An arginine on a helix of our target, with other basic residues around it, was the landmark of this binding site. Beside it lay loops rich in serine and threonine, and farther along, a hydrophobic helix. The target was an AMP-binding enzyme C-terminal domain-containing protein from Ecdysozoa, possibly just one domain of it, and the binder was an 85-residue minibinder.

The target sequence: MILIVLFFFTGARRDADGYLWVTGRIDDMLNVSGHLMSTAEVESVLAGHTAVAEAAVVSKAHPVKGQCLYCFITPNDGVKFEKKLQDELKQRVRDKIGPFAQPDVVQHAPGLPKTRSGKIMRRILRKIAAGDRNIGDVSTLADESIVDLLFQLRPQV

The starting binder: PSEMEILFSLLFQAVAERAKMKKEFGKKLNALRAKKANHGGSAAGAEKIQDAIEIVEEHEDLFLKDNRKLRLKIVKRIIEVEASQ

Co-folded model of the target and the binder:
Amino acid sequence: MILIVLFFFTGARRDADGYLWVTGRIDDMLNVSGHLMSTAEVESVLAGHTAVAEAAVVSKAHPVKGQCLYCFITPNDGVKFEKKLQDELKQRVRDKIGPFAQPDVVQHAPGLPKTRSGKIMRRILRKIAAGDRNIGDVSTLADESIVDLLFQLRPQV
Amino acid sequence: PSEMEILFSLLFQAVAERAKMKKEFGKKLNALRAKKANHGGSAAGAEKIQDAIEIVEEHEDLFLKDNRKLRLKIVKRIIEVEASQ
């Protein structure tokens, strides 16, 4: 009796995080050289690589393509983030999704900017990809030092 | 009032606060999304509105997860009190 009542008051769990992810990510669609693409699909492909602990994908403006893919990769412990891994990840996305999905940038991300509740703050990642240090509201950010580190780790032209 | 009565009151309050705050976040998000839809095509202006939307979503996510943690703590205490009777 009491456990059934308690599940009623807490039992909406199955609706919260997973369902919101599917419905709230429509704005993660990008147009790359006329092809409509999901950043969530690219993230899933990258996260499936055995060397990858986390992946986050955002758009960056591109003078020819309109938009391009900018990837942040947290490697698993003991994995060195080197050009070979970057090339493997770019090839993996090309192979699994298509040539137009091949990322332009794959950046080392020892950590990702997250809210105190663990939500990846892709808004901040877009600023990092663009090189824009005006990142806005950080009051929900768990660890501010991650942002400066990711700016330092931007690949140089 | 008994400890059990207090715990159920706190649980009902947390549930009611969740419903209230979801409604308030929804109103703010609807207004921002309407503003973005009517913005009229500046890429920089549309991006600023999108940033505002995501800031609200970040705050909403934190609130919902904190509220869920609170409700689960209350439920855990209710189970402990029930088991001790």

That arginine was the target's R123. The binder's second helix ran past it and the loops, while both binder helices reached the hydrophobic stretch. Every structure and every shift in binding here was computed, and none was checked by experiment. Each mutation was made in the binder, on the current lead.

## Trial 1: L11Y

We begin on the binder's first helix, where L11 rested against the target's F9. Tyrosine was expected to leave affinity about the same, and was not kept. It found no steady partner, the pose shifted, and binder F12 and V15 also left F9. That patch apparently tolerated some rearrangement.

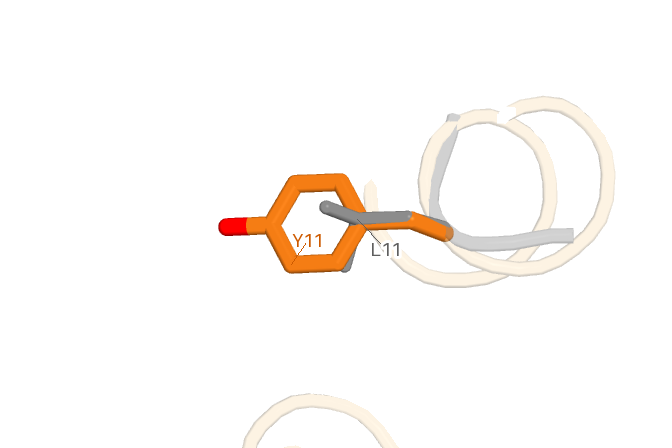
L11Y, with the old binder laid onto the new pose and no target residue close enough to draw; close-ups show old side chains gray, new ones orange and the target blue. Dashes in these pictures mark polar contacts in a single prediction; the text counts only contacts that most of the models share.

## Trial 2: E54K

On the second helix, E54 packed against the target's R123, hydrogen-bonded to its backbone and formed a salt bridge with R126, though it also lay near the acidic D27. Lysine was computed to be strongly unfavorable and was dropped. The binder could no longer be placed with confidence. Most likely, a positive charge facing these arginines turned attraction into repulsion.

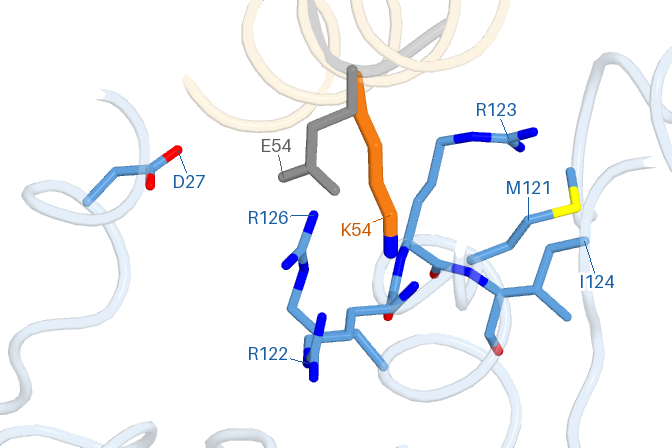
E54K laid onto the earlier pose, near target D27, R123 and R126.

## Trial 3: I55R

Next door, I55 lay against the target's R123 and D137. Arginine came out behind in the prediction and was set aside. It touched the same residues without forming a salt bridge to D137, and the pose moved. A positive charge beside R123 probably suited this spot less than a neutral hydrocarbon.

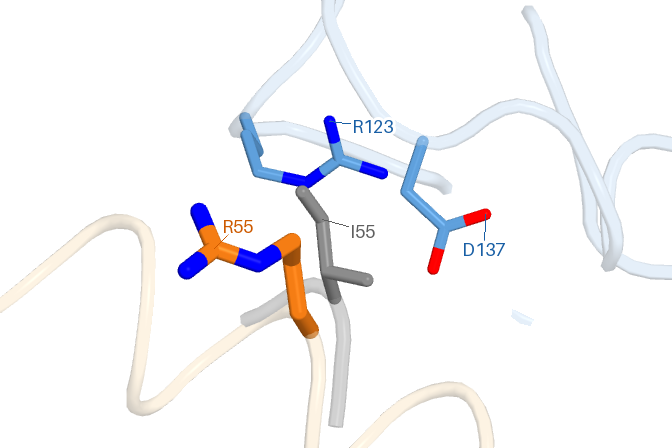
I55R with target R123 and D137.

## Trial 4: L62Y

Farther along that helix, L62 nestled against the target's loop residues R116, S117 and T140. Tyrosine was expected to reduce affinity sharply, so leucine stayed. The ring kept only the R116 contact, suggesting it was too bulky to sit between the loops.

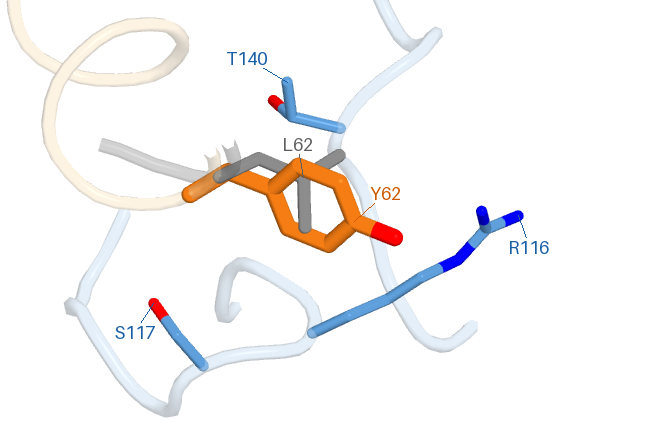
L62Y with target R116, S117 and T140.

## Trial 5: K65F

One turn on, K65 leaned on the target's S117. Phenylalanine was expected to enhance affinity, and this design became the current lead. F65 still met S117, while binder D61 gained a hydrogen bond to target T115, E58 reached T140, and L62 traded S117 for T115. Binder Q50 lost its hydrogen bond to target D27. Perhaps the ring settled the helix against the loop, and removing a positive charge near target R116 may also have helped.

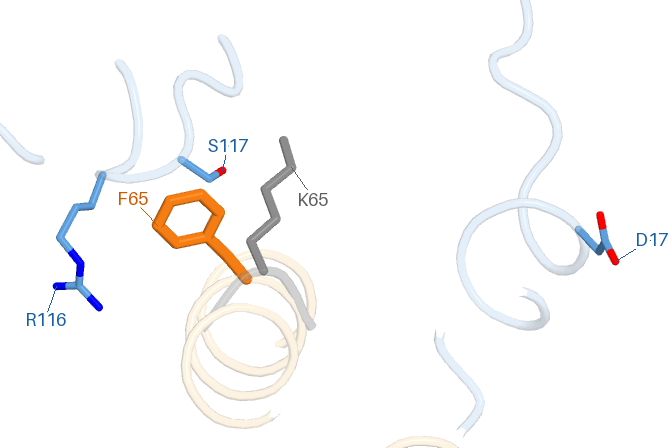
K65F with target D17, R116 and S117.

## Trial 6: I55L

We return to I55, still against the target's R123 and D137. With leucine the prediction hardly moved, and isoleucine remained. L55 touched only D137, and binder H59 lost its hydrogen bond to that residue, while binder E58 gained one to target T140. The losses and gains may have balanced.

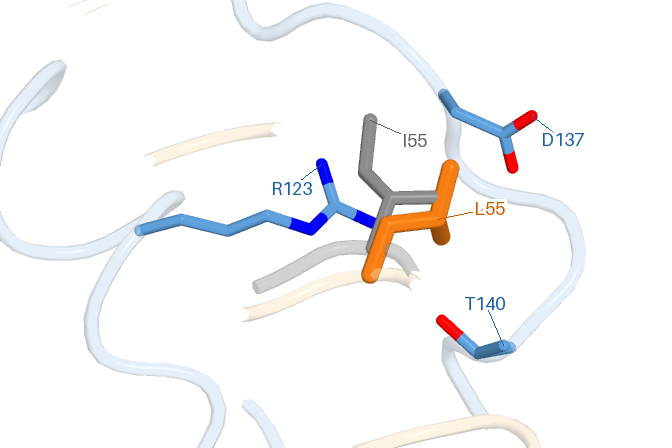
I55L with target R123, D137 and T140.

## Trial 7: R18K

In the current lead, R18 on the first helix formed a salt bridge with the target's D15. Lysine was computed to be neutral and was not adopted. It merely grazed target A12, R13 and A16, so the lost bridge presumably contributed little.

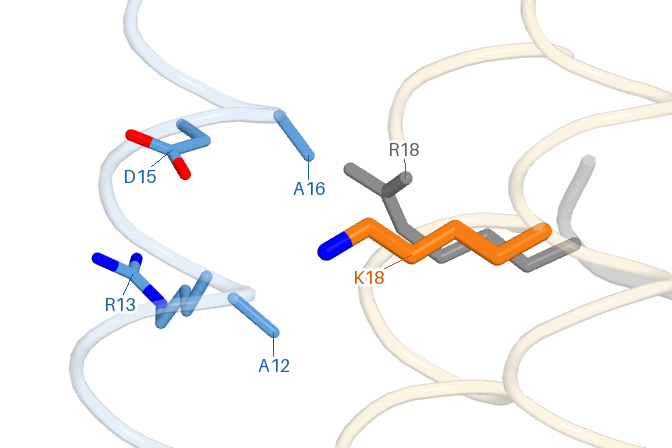
R18K with target A12, R13, D15 and A16.

## Trial 8: E54K

This mutation came up again, now alongside F65, with E54 still holding the target's R123 and R126. It was expected to hurt badly and was discarded. Once more no reliable pose emerged, which strengthened the inference that these arginines disfavored a positive neighbor.

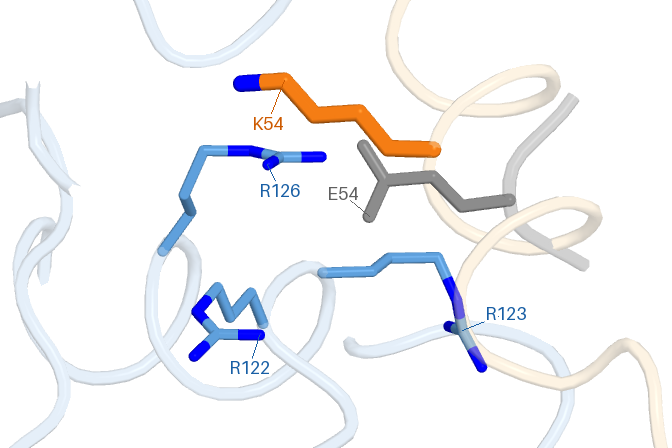
E54K laid onto the earlier pose, near target R122, R123 and R126.

## Trial 9: V15L

Back on the first helix, V15 only brushed the target's T10 in the current lead. Leucine came out level in the prediction and was not carried forward. It made no lasting contact, as one might expect at the edge of an interface.

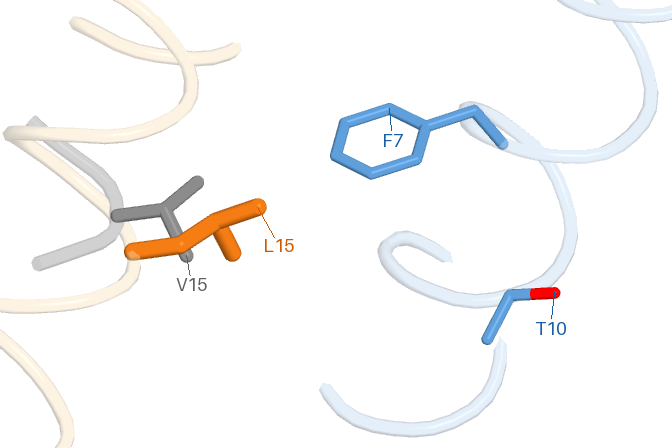
V15L with target F7 and T10.

## Trial 10: D51N

D51, on the second helix, packed against the target's R123 and formed salt bridges with R126 and K127. Asparagine left the predicted affinity essentially unchanged, and aspartate stayed. N51 hydrogen-bonded to R126, while binder E58 added packing against R123. A neutral polar group, it seems, could stand in for this acid.

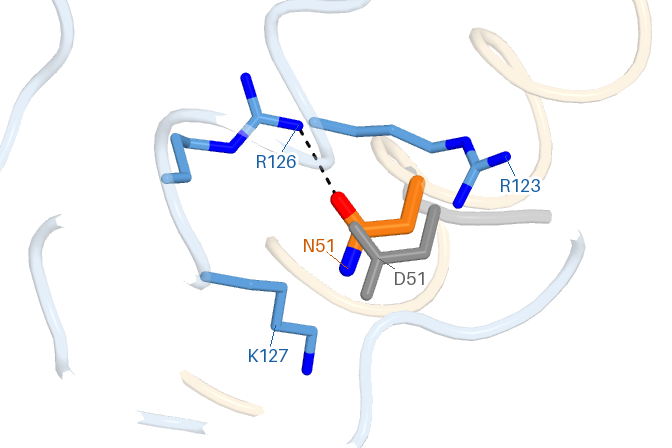
D51N with target R123, R126 and K127.

## Trial 11: F8M

F8, on the first helix, touched the target's L6. Methionine was expected neither to help nor to hurt, and was passed over. It had no consistent target contact, so the ring's packing was probably dispensable.

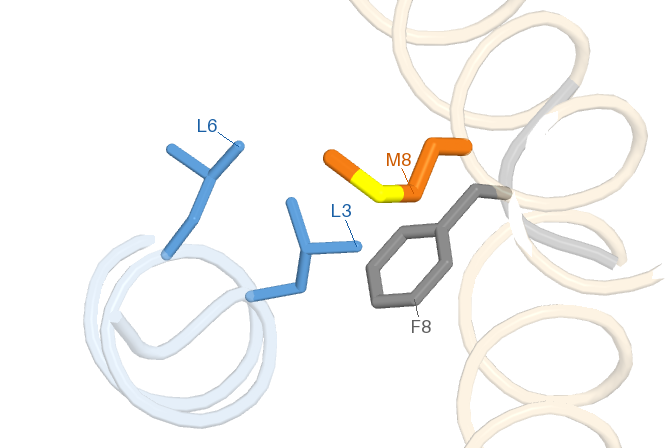
F8M with target L3 and L6.

## Trial 12: D51K

Here again was D51, facing the target's R123, R126 and K127. Lysine came out far behind in the prediction and was rejected. No trustworthy pose was found. Set beside asparagine, this suggests that losing the negative charge was tolerable, whereas pushing a positive one into the basic cluster was not.

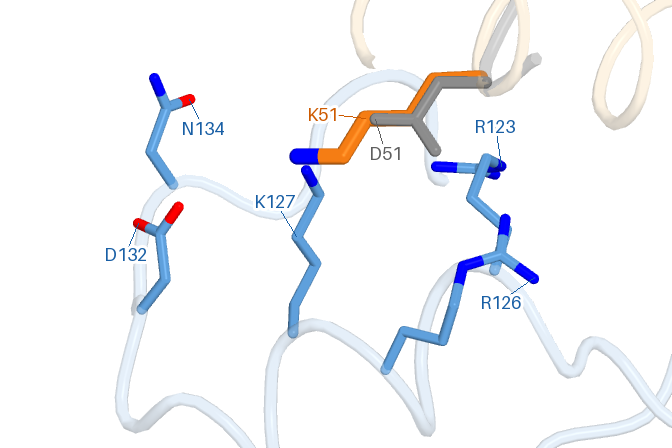
D51K laid onto the earlier pose, near target R123, R126 and K127.

## Trial 13: L62T

In the current lead, L62 sat against the target's T115, R116 and T140. Threonine was computed to be favorable, and K65F/L62T became the current lead. T62 only skimmed those residues, but binder H59 gained a hydrogen bond to target S139, and F65 now reached R116. Recalling the tyrosine, we can infer that space was tight here, and that a smaller side chain let its neighbors engage the loops.

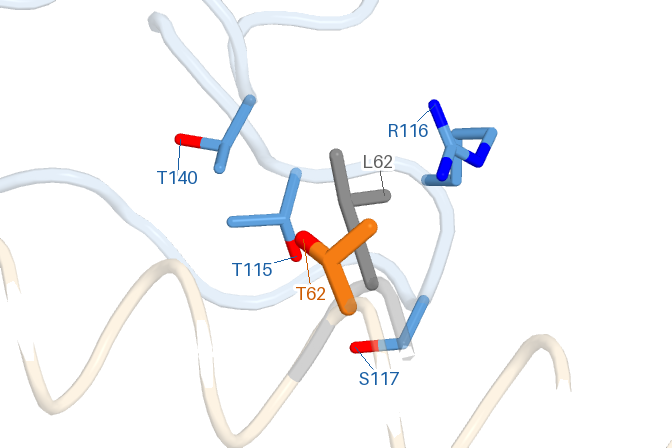
L62T with target T115, R116, S117 and T140.

## Trial 14: E58G

E58, midway along the binder's contact with the site, formed a salt bridge with the target's R123 and packed against M121 and T140. Glycine was expected to reduce affinity severely and was not kept. The model gave no dependable pose. Glycine removed both charge and packing and may have loosened the helix, and this trial could not separate those effects.

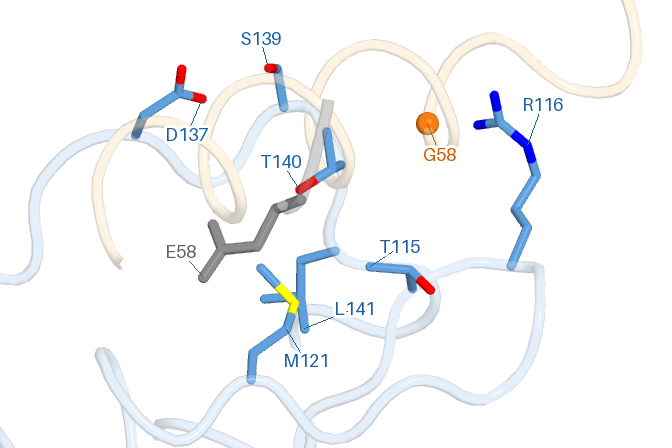
E58G laid onto the earlier pose, near target T115, M121, D137 and T140.

## Trial 15: D61E

D61 hydrogen-bonded to the target's T115 and S117 and lay against K119. Glutamate was computed to be unfavorable, so aspartate remained. E61 kept all of this and added packing on S117, so the contacts did not explain the result. Possibly the longer, more flexible side chain was costlier to hold in place.

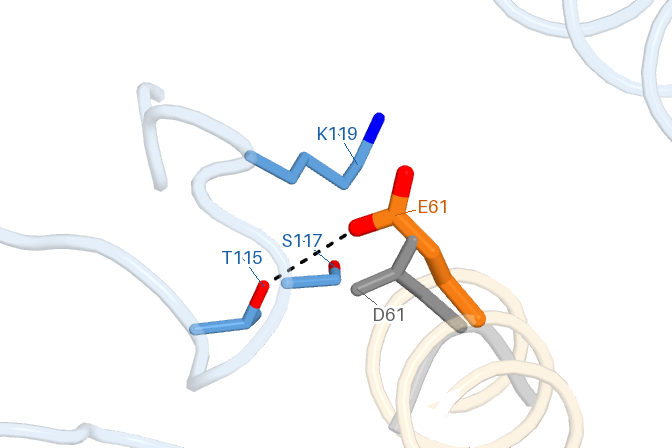
D61E with target T115, S117 and K119.

## Trial 16: V75K

Late in the second helix, V75 packed against the target's L6 and T10. Lysine made little difference to the predicted affinity and was not retained. It held no steady contact and the pose shifted, again suggesting a forgiving hydrophobic end of the site.

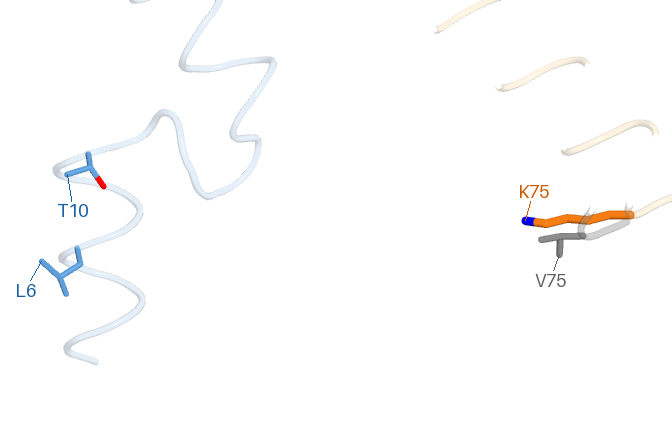
V75K with target L6 and T10.

## What the target asked for

The best design was K65F/L62T, which came out far ahead of the start in the prediction, with a confidently modelled interface.

Its sequence: PSEMEILFSLLFQAVAERAKMKKEFGKKLNALRAKKANHGGSAAGAEKIQDAIEIVEEHEDTFLFDNRKLRLKIVKRIIEVEASQ

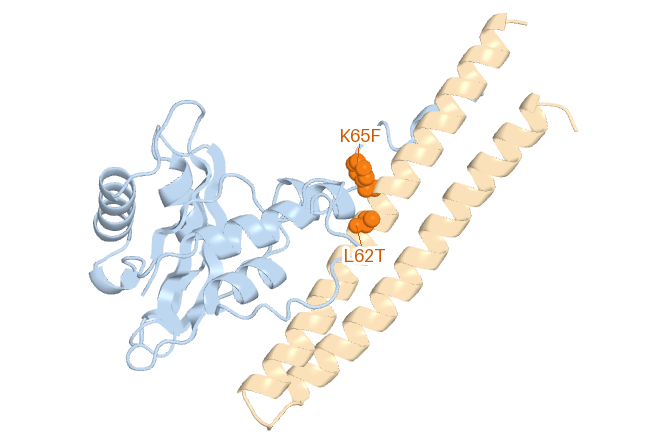
The final complex, with the target pale blue, the binder pale orange and the side chains that differ from the start as orange spheres.

So what did the predictions favor? The binder's second helix carried the interface. Facing the target's R123, R126 and K127, they favored glutamate at binder positions 54 and 58, and aspartate or asparagine at 51. Position 55 suited an aliphatic side chain, either isoleucine or leucine. Along the target's loops, they preferred the short aspartate at 61, a small threonine at 62 and phenylalanine at 65.

The things to avoid were positive charge at binder positions 51, 54 and 55, glycine at 58, a longer acid at 61 and a bulky ring at 62. The single changes on the first helix and at position 75 left predicted affinity about where it was, so the priority was to complement the basic cluster and fit the loops beside it.